# Side-chain changes in a minibinder against a phosphohistidine phosphatase

The target is a phosphohistidine phosphatase from Actinomycetota. Its binding site combines a pocket of arginines and histidines with an adjoining, largely nonpolar surface bordered by acidic residues.

Target sequence: MDSRYAWCSTLLVIRQTKAMRFLTIVRHCEAEPGTDDFVRTLTDRGRRQAEEIRTRVLDSERLAKYGPVTALVSSSARTRETYALGFAGTAFVHALETSELIYNGHREVTPYEVLEQLAAIDPVRESLLVIGHFPWIWQLVSELTEEIPEPLVSDYPVGTAVVLAIPEDEQVGLRHYEVAAVYIPTI

Starting binder, 65 residues: MTLEEALRLAERDGDGALMPADSVEEFERLNAEDERSPYRERFRLKLVRRPGPAAPKFNIIIEKR

In silico complex, binder last:
């Protein structure tokens, strides 16, 4: 083997590093029942769940370290209220986009449509937050991981946040990702 | 968990629910039961394969129509 070529190849590989960014995937907190789905607001318990999220968002050992993010939030009242109480005004979020295209109250939304919306708001490959709805939120995690995290095998509790580690230099959704964290509300 | 319990959870949460299924045959029985339930106009059942090696191999998604 020519040691000149092997040495150069080894040196190039050793010097390359892959920077990581994060995608945080949140199901809205507990919502009131109602006949007009789009405007259903959070329950009192749902608001307490969102405040619990906020404590993690402010904690450098929990969610804070996975930002700052650009946020994609479904346009429904319950997803916007989850954002407002859990994330708004914190250093964790530096940009917000609301989207009717990821609201699934009256049509099916696929995880692939959500990935398209995430790609559209991510021109500089920064960390991301998406706040959305069952079932597509479960399907999104399922599509992006080789093995769905154990607590989520048969559930995705309201207010749950899943954090995925994604290579910074590529569009989200091109591979399966490592789960960096799962936070389920205690209440 | 019974299908009726799962449908009540889906209504409570407003968006739907998951329940496990061991086989396509079990799904077919549960889907027929759903067609006779008071929830049939609001929810539908969809069989999906569970990712990973764990058993059961399927979930049923209960989702709004």
């Amino acid at each position: 083997m020519d040691s000149r070529y092997a040495w150069c190849s080894t040196l190039l590989v050793i010097r390359q590093t892959k920077a990581m960014r994060f995608l945080t995937i949140v199901r809205h907190c507990e919502a009131e029942p109602g006949t007009d789905d789009f405007v259903r607001t959070l329950t009192d318990r749902g608001r307490r769940q969102a405040e619990e999220i906020r404590t993690r968002v402010l904690d450098s050992e929990r969610l804070a370290k996975y930002g700052p993010v650009t946020a994609l939030v479904s346009s429904s009242a319950r997803t916007r209220e989850t954002y407002a109480l859990g994330f708004a005004g914190t250093a964790f979020v530096h940009a917000l986009e609301t989207s009717e295209l990821i609201y699934n109250g009256h049509r099916e939304v696929t995880p692939y449509e959500v990935l398209e919306q995430l790609a559209a708001i991510d021109p500089v490959r920064e960390s991301l937050l998406v706040i959305g709805h069952f079932p597509w939120i479960w399907q999104l995690v399922s599509e992006l991981t080789e093995e769905i995290p154990e607590p989520l095998v048969s559930d995705y509790p309201v207010g749950t946040a899943v954090v995925l580690a994604i290579p910074e230099d590529e569009q989200v959704g091109l591979r399966h990702y490592e789960v960096a964290a799962v936070y389920i509300p205690t209440i | 968990m019974t299908l009726e319990e799962a449908l009540r959870l889906a209504e409570r949460d407003g968006d739907g629910a998951l329940m496990p299924a061991d086989s396509v045959e079990e799904f077919e029985r549960l889907n027929a039961e759903d067609e006779r339930s008071p929830y049939r106009e609001r929810f539908r059942l969809k069989l999906v394969r569970r990712p990973g090696p764990a058993a059961p191999k399927f979930n049923i998604i209960i989702e709004k129509r």

Initially, the loop after the binder's first helix lies at the pocket, near target H28, R40 and R78, while three strands face the surface around target F134, P135 and W138. All structures and binding effects described here are computed, and none has been measured. Each variant is built on and compared with the reference, the best design so far.

## The pocket loop and first strand

The first variant combines G16E and L18F. Binder G16 only grazes target R27 and F134, while L18 rests against target F134, W138, S154 and D155. Predicted binding is much weaker, and the binder cannot be placed reliably. Both changes add bulk, so crowding is plausible, though their effects cannot be separated.

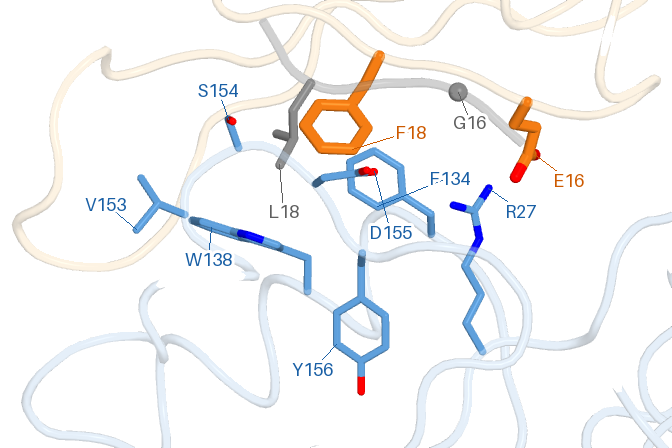
G16E and L18F near target R27, F134 and W138, with old side chains gray, new ones orange and target residues blue. In every panel, a dashed line is a polar contact in that particular model; a bond that most other predictions lack is treated as absent in the text.

G14E and D15E alter the loop. Binder G14 lightly touches target D37 and R40; D15 forms salt bridges with target R40 and R78, hydrogen-bonds to H28, contacts F134 and lies near the like-charged D37. The modelled interface improves, and this variant becomes the reference. E14 meets target P33. E15 pairs with target R27 and R78 and hydrogen-bonds to H28, H133 and the F134 backbone. Its extra methylene probably carries the carboxylate further into the basic pocket, although E14 may also contribute.

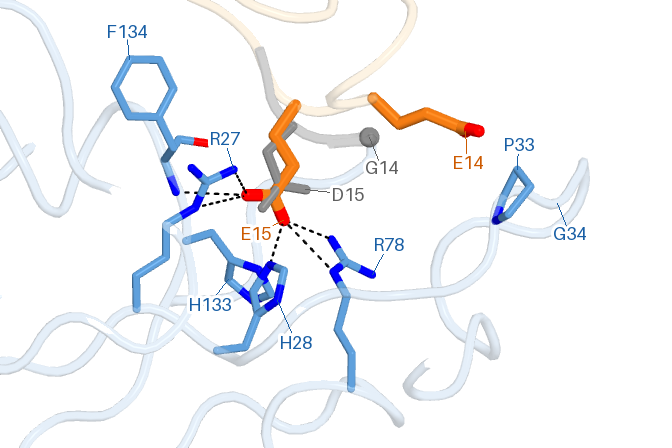
G14E and D15E with target R27, H28, P33, R78 and H133.

L18F returns alongside R49K in the second strand. Binder L18 lies against target F134 and W138, whereas R49 only brushes target W138 and S142. The modelled interface deteriorates sharply. F18 keeps the leucine's partners, but despite some new contacts elsewhere, binder E15 and G52 lose their hydrogen bonds to the target backbone. Since both L18F variants fare badly, the larger ring may be shifting the binder on the site.

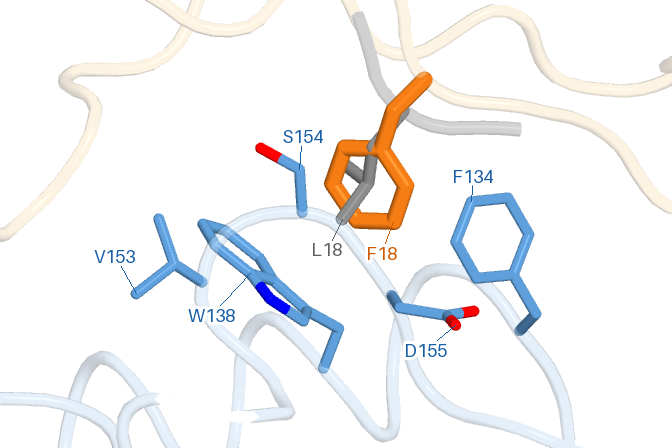
L18F beside target F134, W138, S154 and D155.

The next variant pairs E15D with E63Q. Binder E15 holds the pocket's arginines and histidines, and E63, in the third strand, touches target P135 near the like-charged E108. Predicted binding is weaker. Q63 still touches target P135. D15 pairs with target R27, R40 and R78, but loses H133 and F134 and sits near D37, suggesting that reach matters as well as charge.

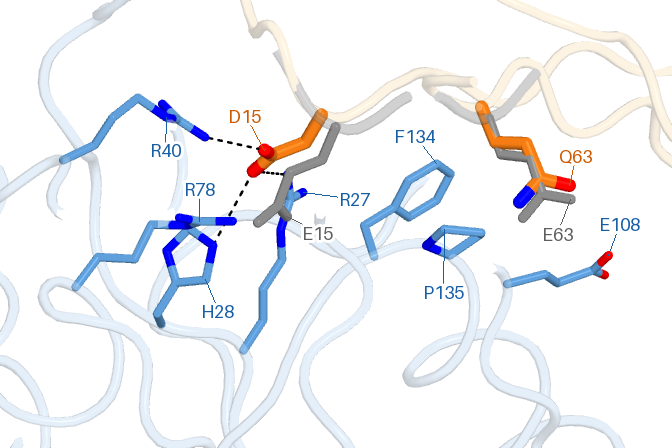
E15D and E63Q with target R27, R40, R78, E108 and P135.

E15R reverses the charge facing target R27 and R78, and L18G removes the side chain lying on target F134 and W138. The result is far weaker predicted binding, with no dependable binding geometry. Repulsion in the pocket and lost nonpolar packing are both likely causes.

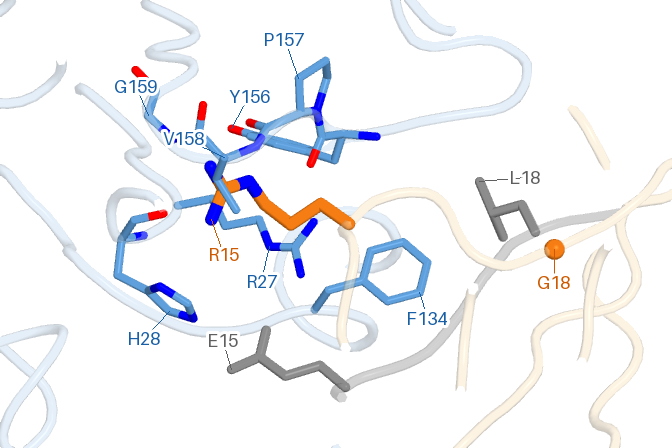
E15R and L18G laid onto the reference pose, near target R27, H28 and F134.

## The flanking loops and strands

E14A and G52A change two binder loops: E14 contacts target P33, and G52 shares a backbone hydrogen bond with target E146. The modelled interface deteriorates. A14 only skims target D37 and R40, A52 has no lasting contact, and binder R50 and P51 each lose some packing. A14 may be too short to reach target P33, while position 52 may need glycine's backbone freedom.

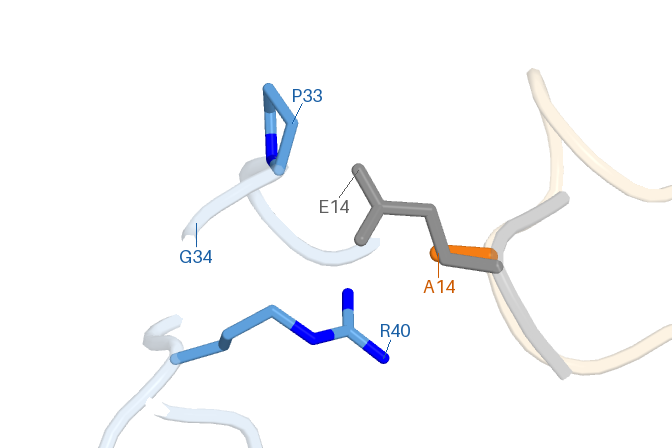
E14A near target P33, G34 and R40.

P51A replaces a loop proline that rests on target S142 and I148, and E63K reverses the charge beside target P135 and E108. Predicted binding weakens. A51 gains backbone hydrogen bonds to target S142 and I148, but K63 leaves target P135 without pairing with E108. Binder E14 also loses target P33, and binder K64 its salt bridge to target D37. These losses may outweigh the new bonds.

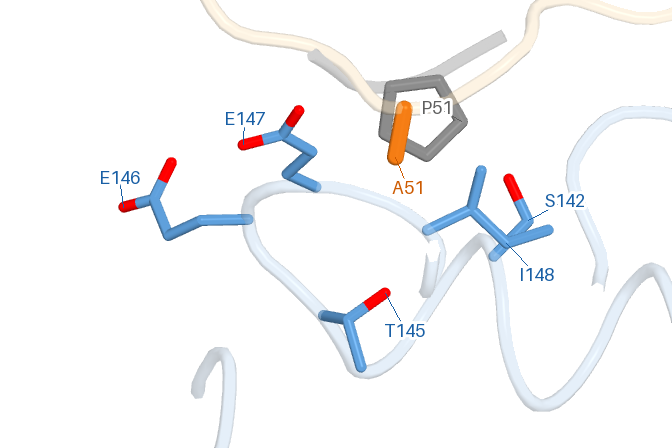
P51A with target S142, E147 and I148.

L18P and N59T affect two binder residues that contact target W138; N59, in the third strand, also hydrogen-bonds to the target V153 backbone. Predicted binding is much weaker, and the binder's position becomes uncertain. Proline lacks a backbone NH and may distort the first strand, while threonine may fall short of the asparagine's partner.

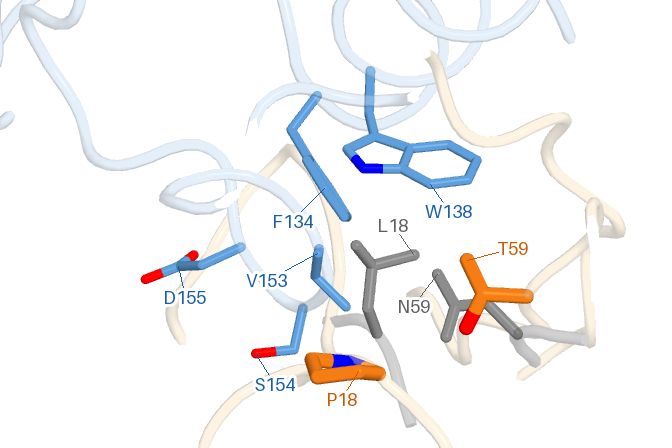
L18P and N59T laid onto the reference pose, with target F134, W138 and V153.

G16M and R50M put methionine where binder G16 grazes target F134 and where R50 lies along target I148 and V153. The modelled interface deteriorates severely, leaving no reliable arrangement. As with G16E, there may be no room for a long side chain at position 16, but neither change is tested alone.

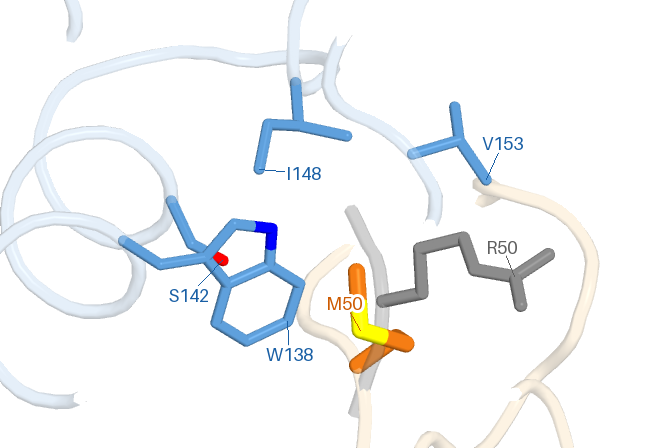
R50M among target W138, S142, I148 and V153.

D13E lengthens a helix residue that forms a salt bridge with target R27, and N59T again replaces the asparagine bonded to the target V153 backbone. Binding is predicted to be weaker. T59 keeps its contact with target W138 but loses that bond, E13 finds no steady partner, and binder E15 loses its hydrogen bonds to target H133 and F134. New contacts elsewhere apparently do not compensate.

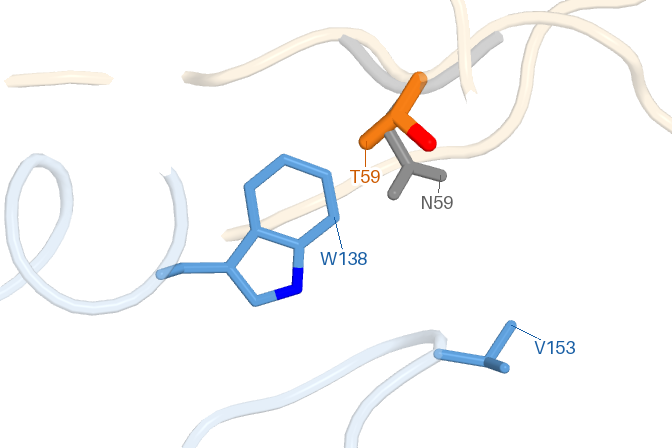
N59T beside target W138 and V153.

## The pocket and the nonpolar surface

E15D shortens the acid that reaches target H133, while L18R replaces the leucine on target F134 and W138. Predicted binding is far weaker, and no trustworthy pose emerges. The decline exceeds that of the earlier E15D variant, suggesting that a long, charged side chain suits position 18 poorly.

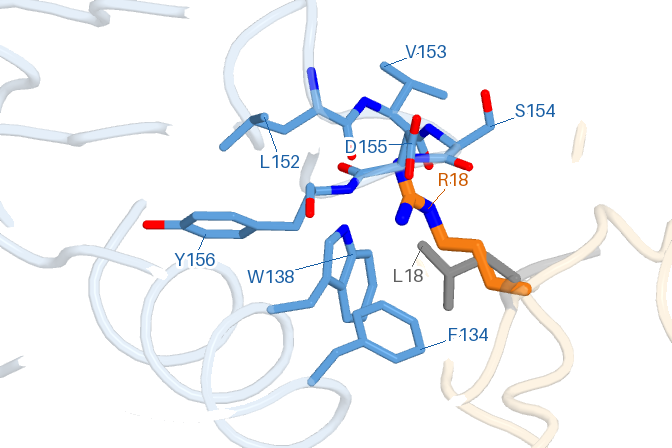
L18R laid onto the reference pose, near target F134, W138 and D155.

E15G removes the side chain paired with target R27 and R78, and P51D places an acid where proline meets target S142 and I148. The modelled interface deteriorates greatly. G15 makes no stable contact, D51 only brushes target E146, and binder R50 takes new partners around that residue. The emptied pocket is a likely cause, perhaps compounded by adding an acid near an acidic stretch of the target.

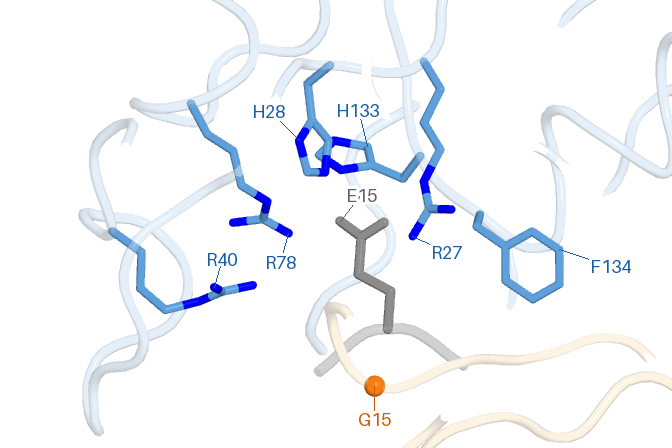
E15G with target R27, H28, R78 and H133.

R44G and E63Q both lie near target E108. Binder R44, in the second strand, has only marginal contact with it, and E63 rests on target P135. Predicted binding is essentially unchanged, and the reference stays. G44 has no steady contact, and Q63 retains target P135. Unless the effects cancel, neither charge matters much here, which points to E15D as the liability in its earlier pairing with E63Q.

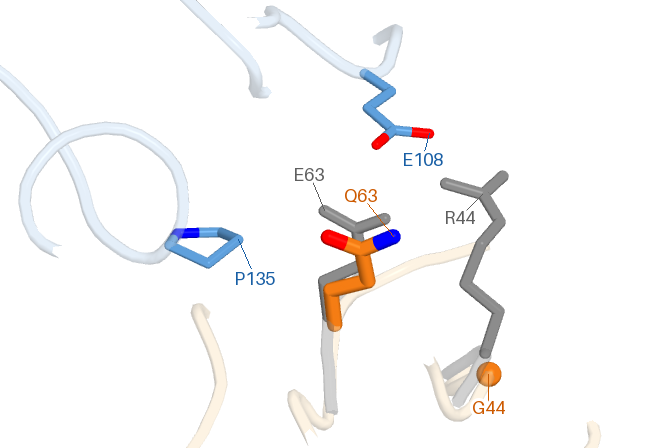
R44G and E63Q with target E108 and P135.

In the third strand, I61S and E63I replace two residues that touch target P135, with I61 also contacting target Q139. Predicted binding falls steeply, and the model cannot position the binder with confidence. Serine probably gives up nonpolar packing that an isoleucine two positions away cannot restore.

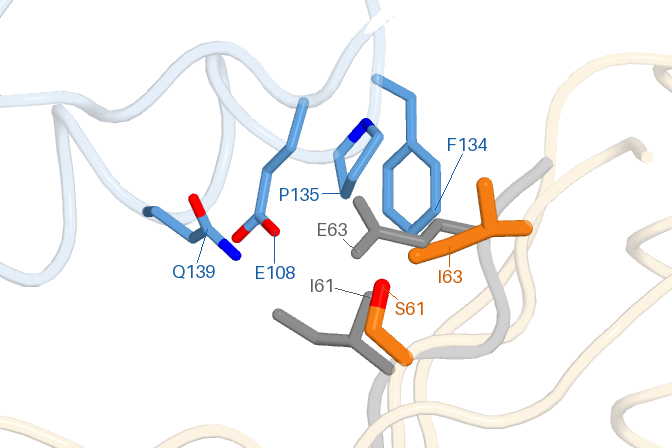
I61S and E63I near target E108, F134, P135 and Q139.

E15S and I61S substitute serine for the glutamate in the pocket and the isoleucine on target P135 and Q139. Predicted binding is much weaker, with no well-defined complex. A small hydroxyl side chain presumably replaces neither the charge of one nor the nonpolar bulk of the other.

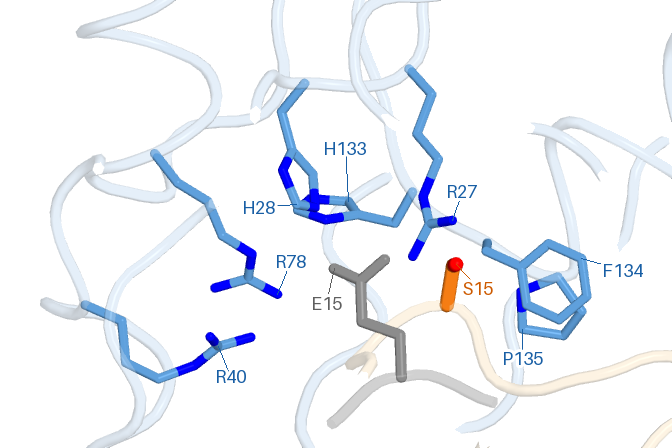
E15S laid onto the reference pose, with target R27, H28, R78 and H133.

## The rim, the helix and the third strand

A17F and P51Y introduce aromatic rings where binder A17 lightly touches target F134 and P51 contacts target S142 and I148. The modelled interface deteriorates. F17 gains no real packing, Y51 keeps target S142 but loses I148, and the backbone bond from binder G52 to target E146 disappears. Tyrosine may fit this loop less well than the compact proline.

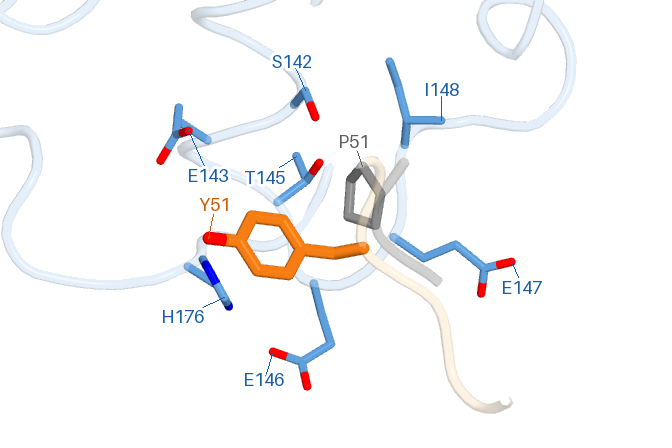
P51Y with target S142, E146 and I148.

L9K changes a helix residue with no steady target contact, and E14Q neutralizes the loop residue on target P33. Predicted binding is stronger, and both changes enter the reference. K9 forms a salt bridge with target D155, while Q14 contacts target P33 and R40 and hydrogen-bonds to the G34 backbone. Either gain could explain the result, which comes despite loss of the bond between binder G52 and target E146.

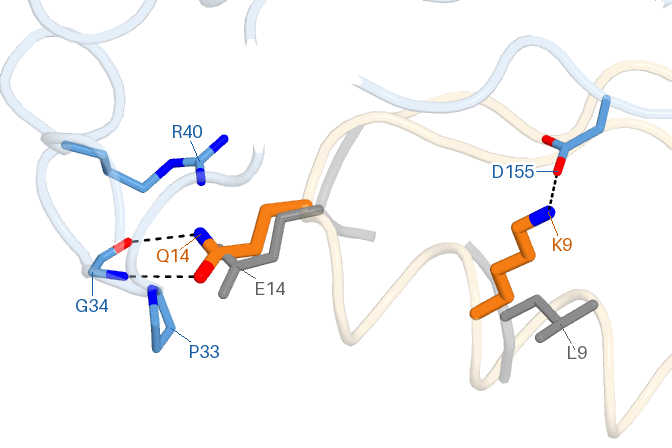
L9K and E14Q with target P33, G34, R40 and D155.

D13E is now paired with I61L. Binder D13 engages target R27 and, through its own backbone, target R40; I61 contacts target F134, P135, W138 and Q139. Predicted binding stays about the same, so neither change is kept. E13 preserves both interactions, and L61 retains target F134 and P135, suggesting that a similar nonpolar side chain suffices. The tolerance of D13E here hints that N59T was the costlier change in their earlier pairing.

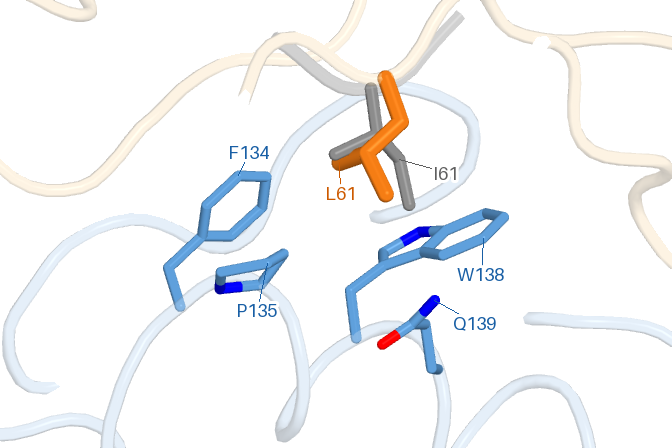
I61L against target F134, P135, W138 and Q139.

## The whole interface

The best design is the L9K and E14Q variant, which differs from the start by L9K, G14Q and D15E. Its predicted binding is much stronger than the starting binder's, and its interface is modelled with confidence.

Final sequence: MTLEEALRKAERDQEGALMPADSVEEFERLNAEDERSPYRERFRLKLVRRPGPAAPKFNIIIEKR

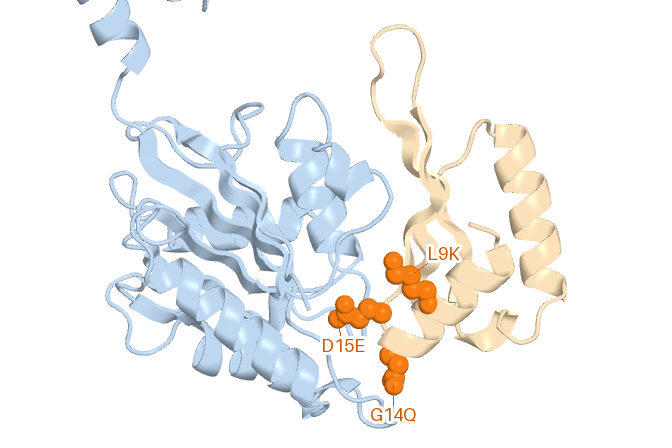
The final complex, with the target pale blue, the binder pale orange and the side chains changed by L9K, G14Q and D15E as orange spheres.

The predictions favor a glutamate at binder position 15, long enough to pair with target R27 and R78 while hydrogen-bonding to H28, H133 and the F134 backbone. Beside the pocket, they favor medium-sized aliphatic side chains on target F134, P135 and W138: leucine at position 18 and isoleucine or leucine at 61. Polar binder residues complete the preferred interface, with K9 facing target D155, an acid at 13 facing target R27, and the amides Q14 and N59 bonding to the target backbone at G34 and V153. The charges of binder R44 and E63 appear dispensable.

Because the changes come in pairs, what to avoid is partly inferred. The predictions disfavor a shorter, neutral or positive residue at binder position 15; phenylalanine, arginine, glycine or proline at 18; long side chains at 16; threonine at 59; and serine at 61. They also favor leaving binder P51 and G52 as they are.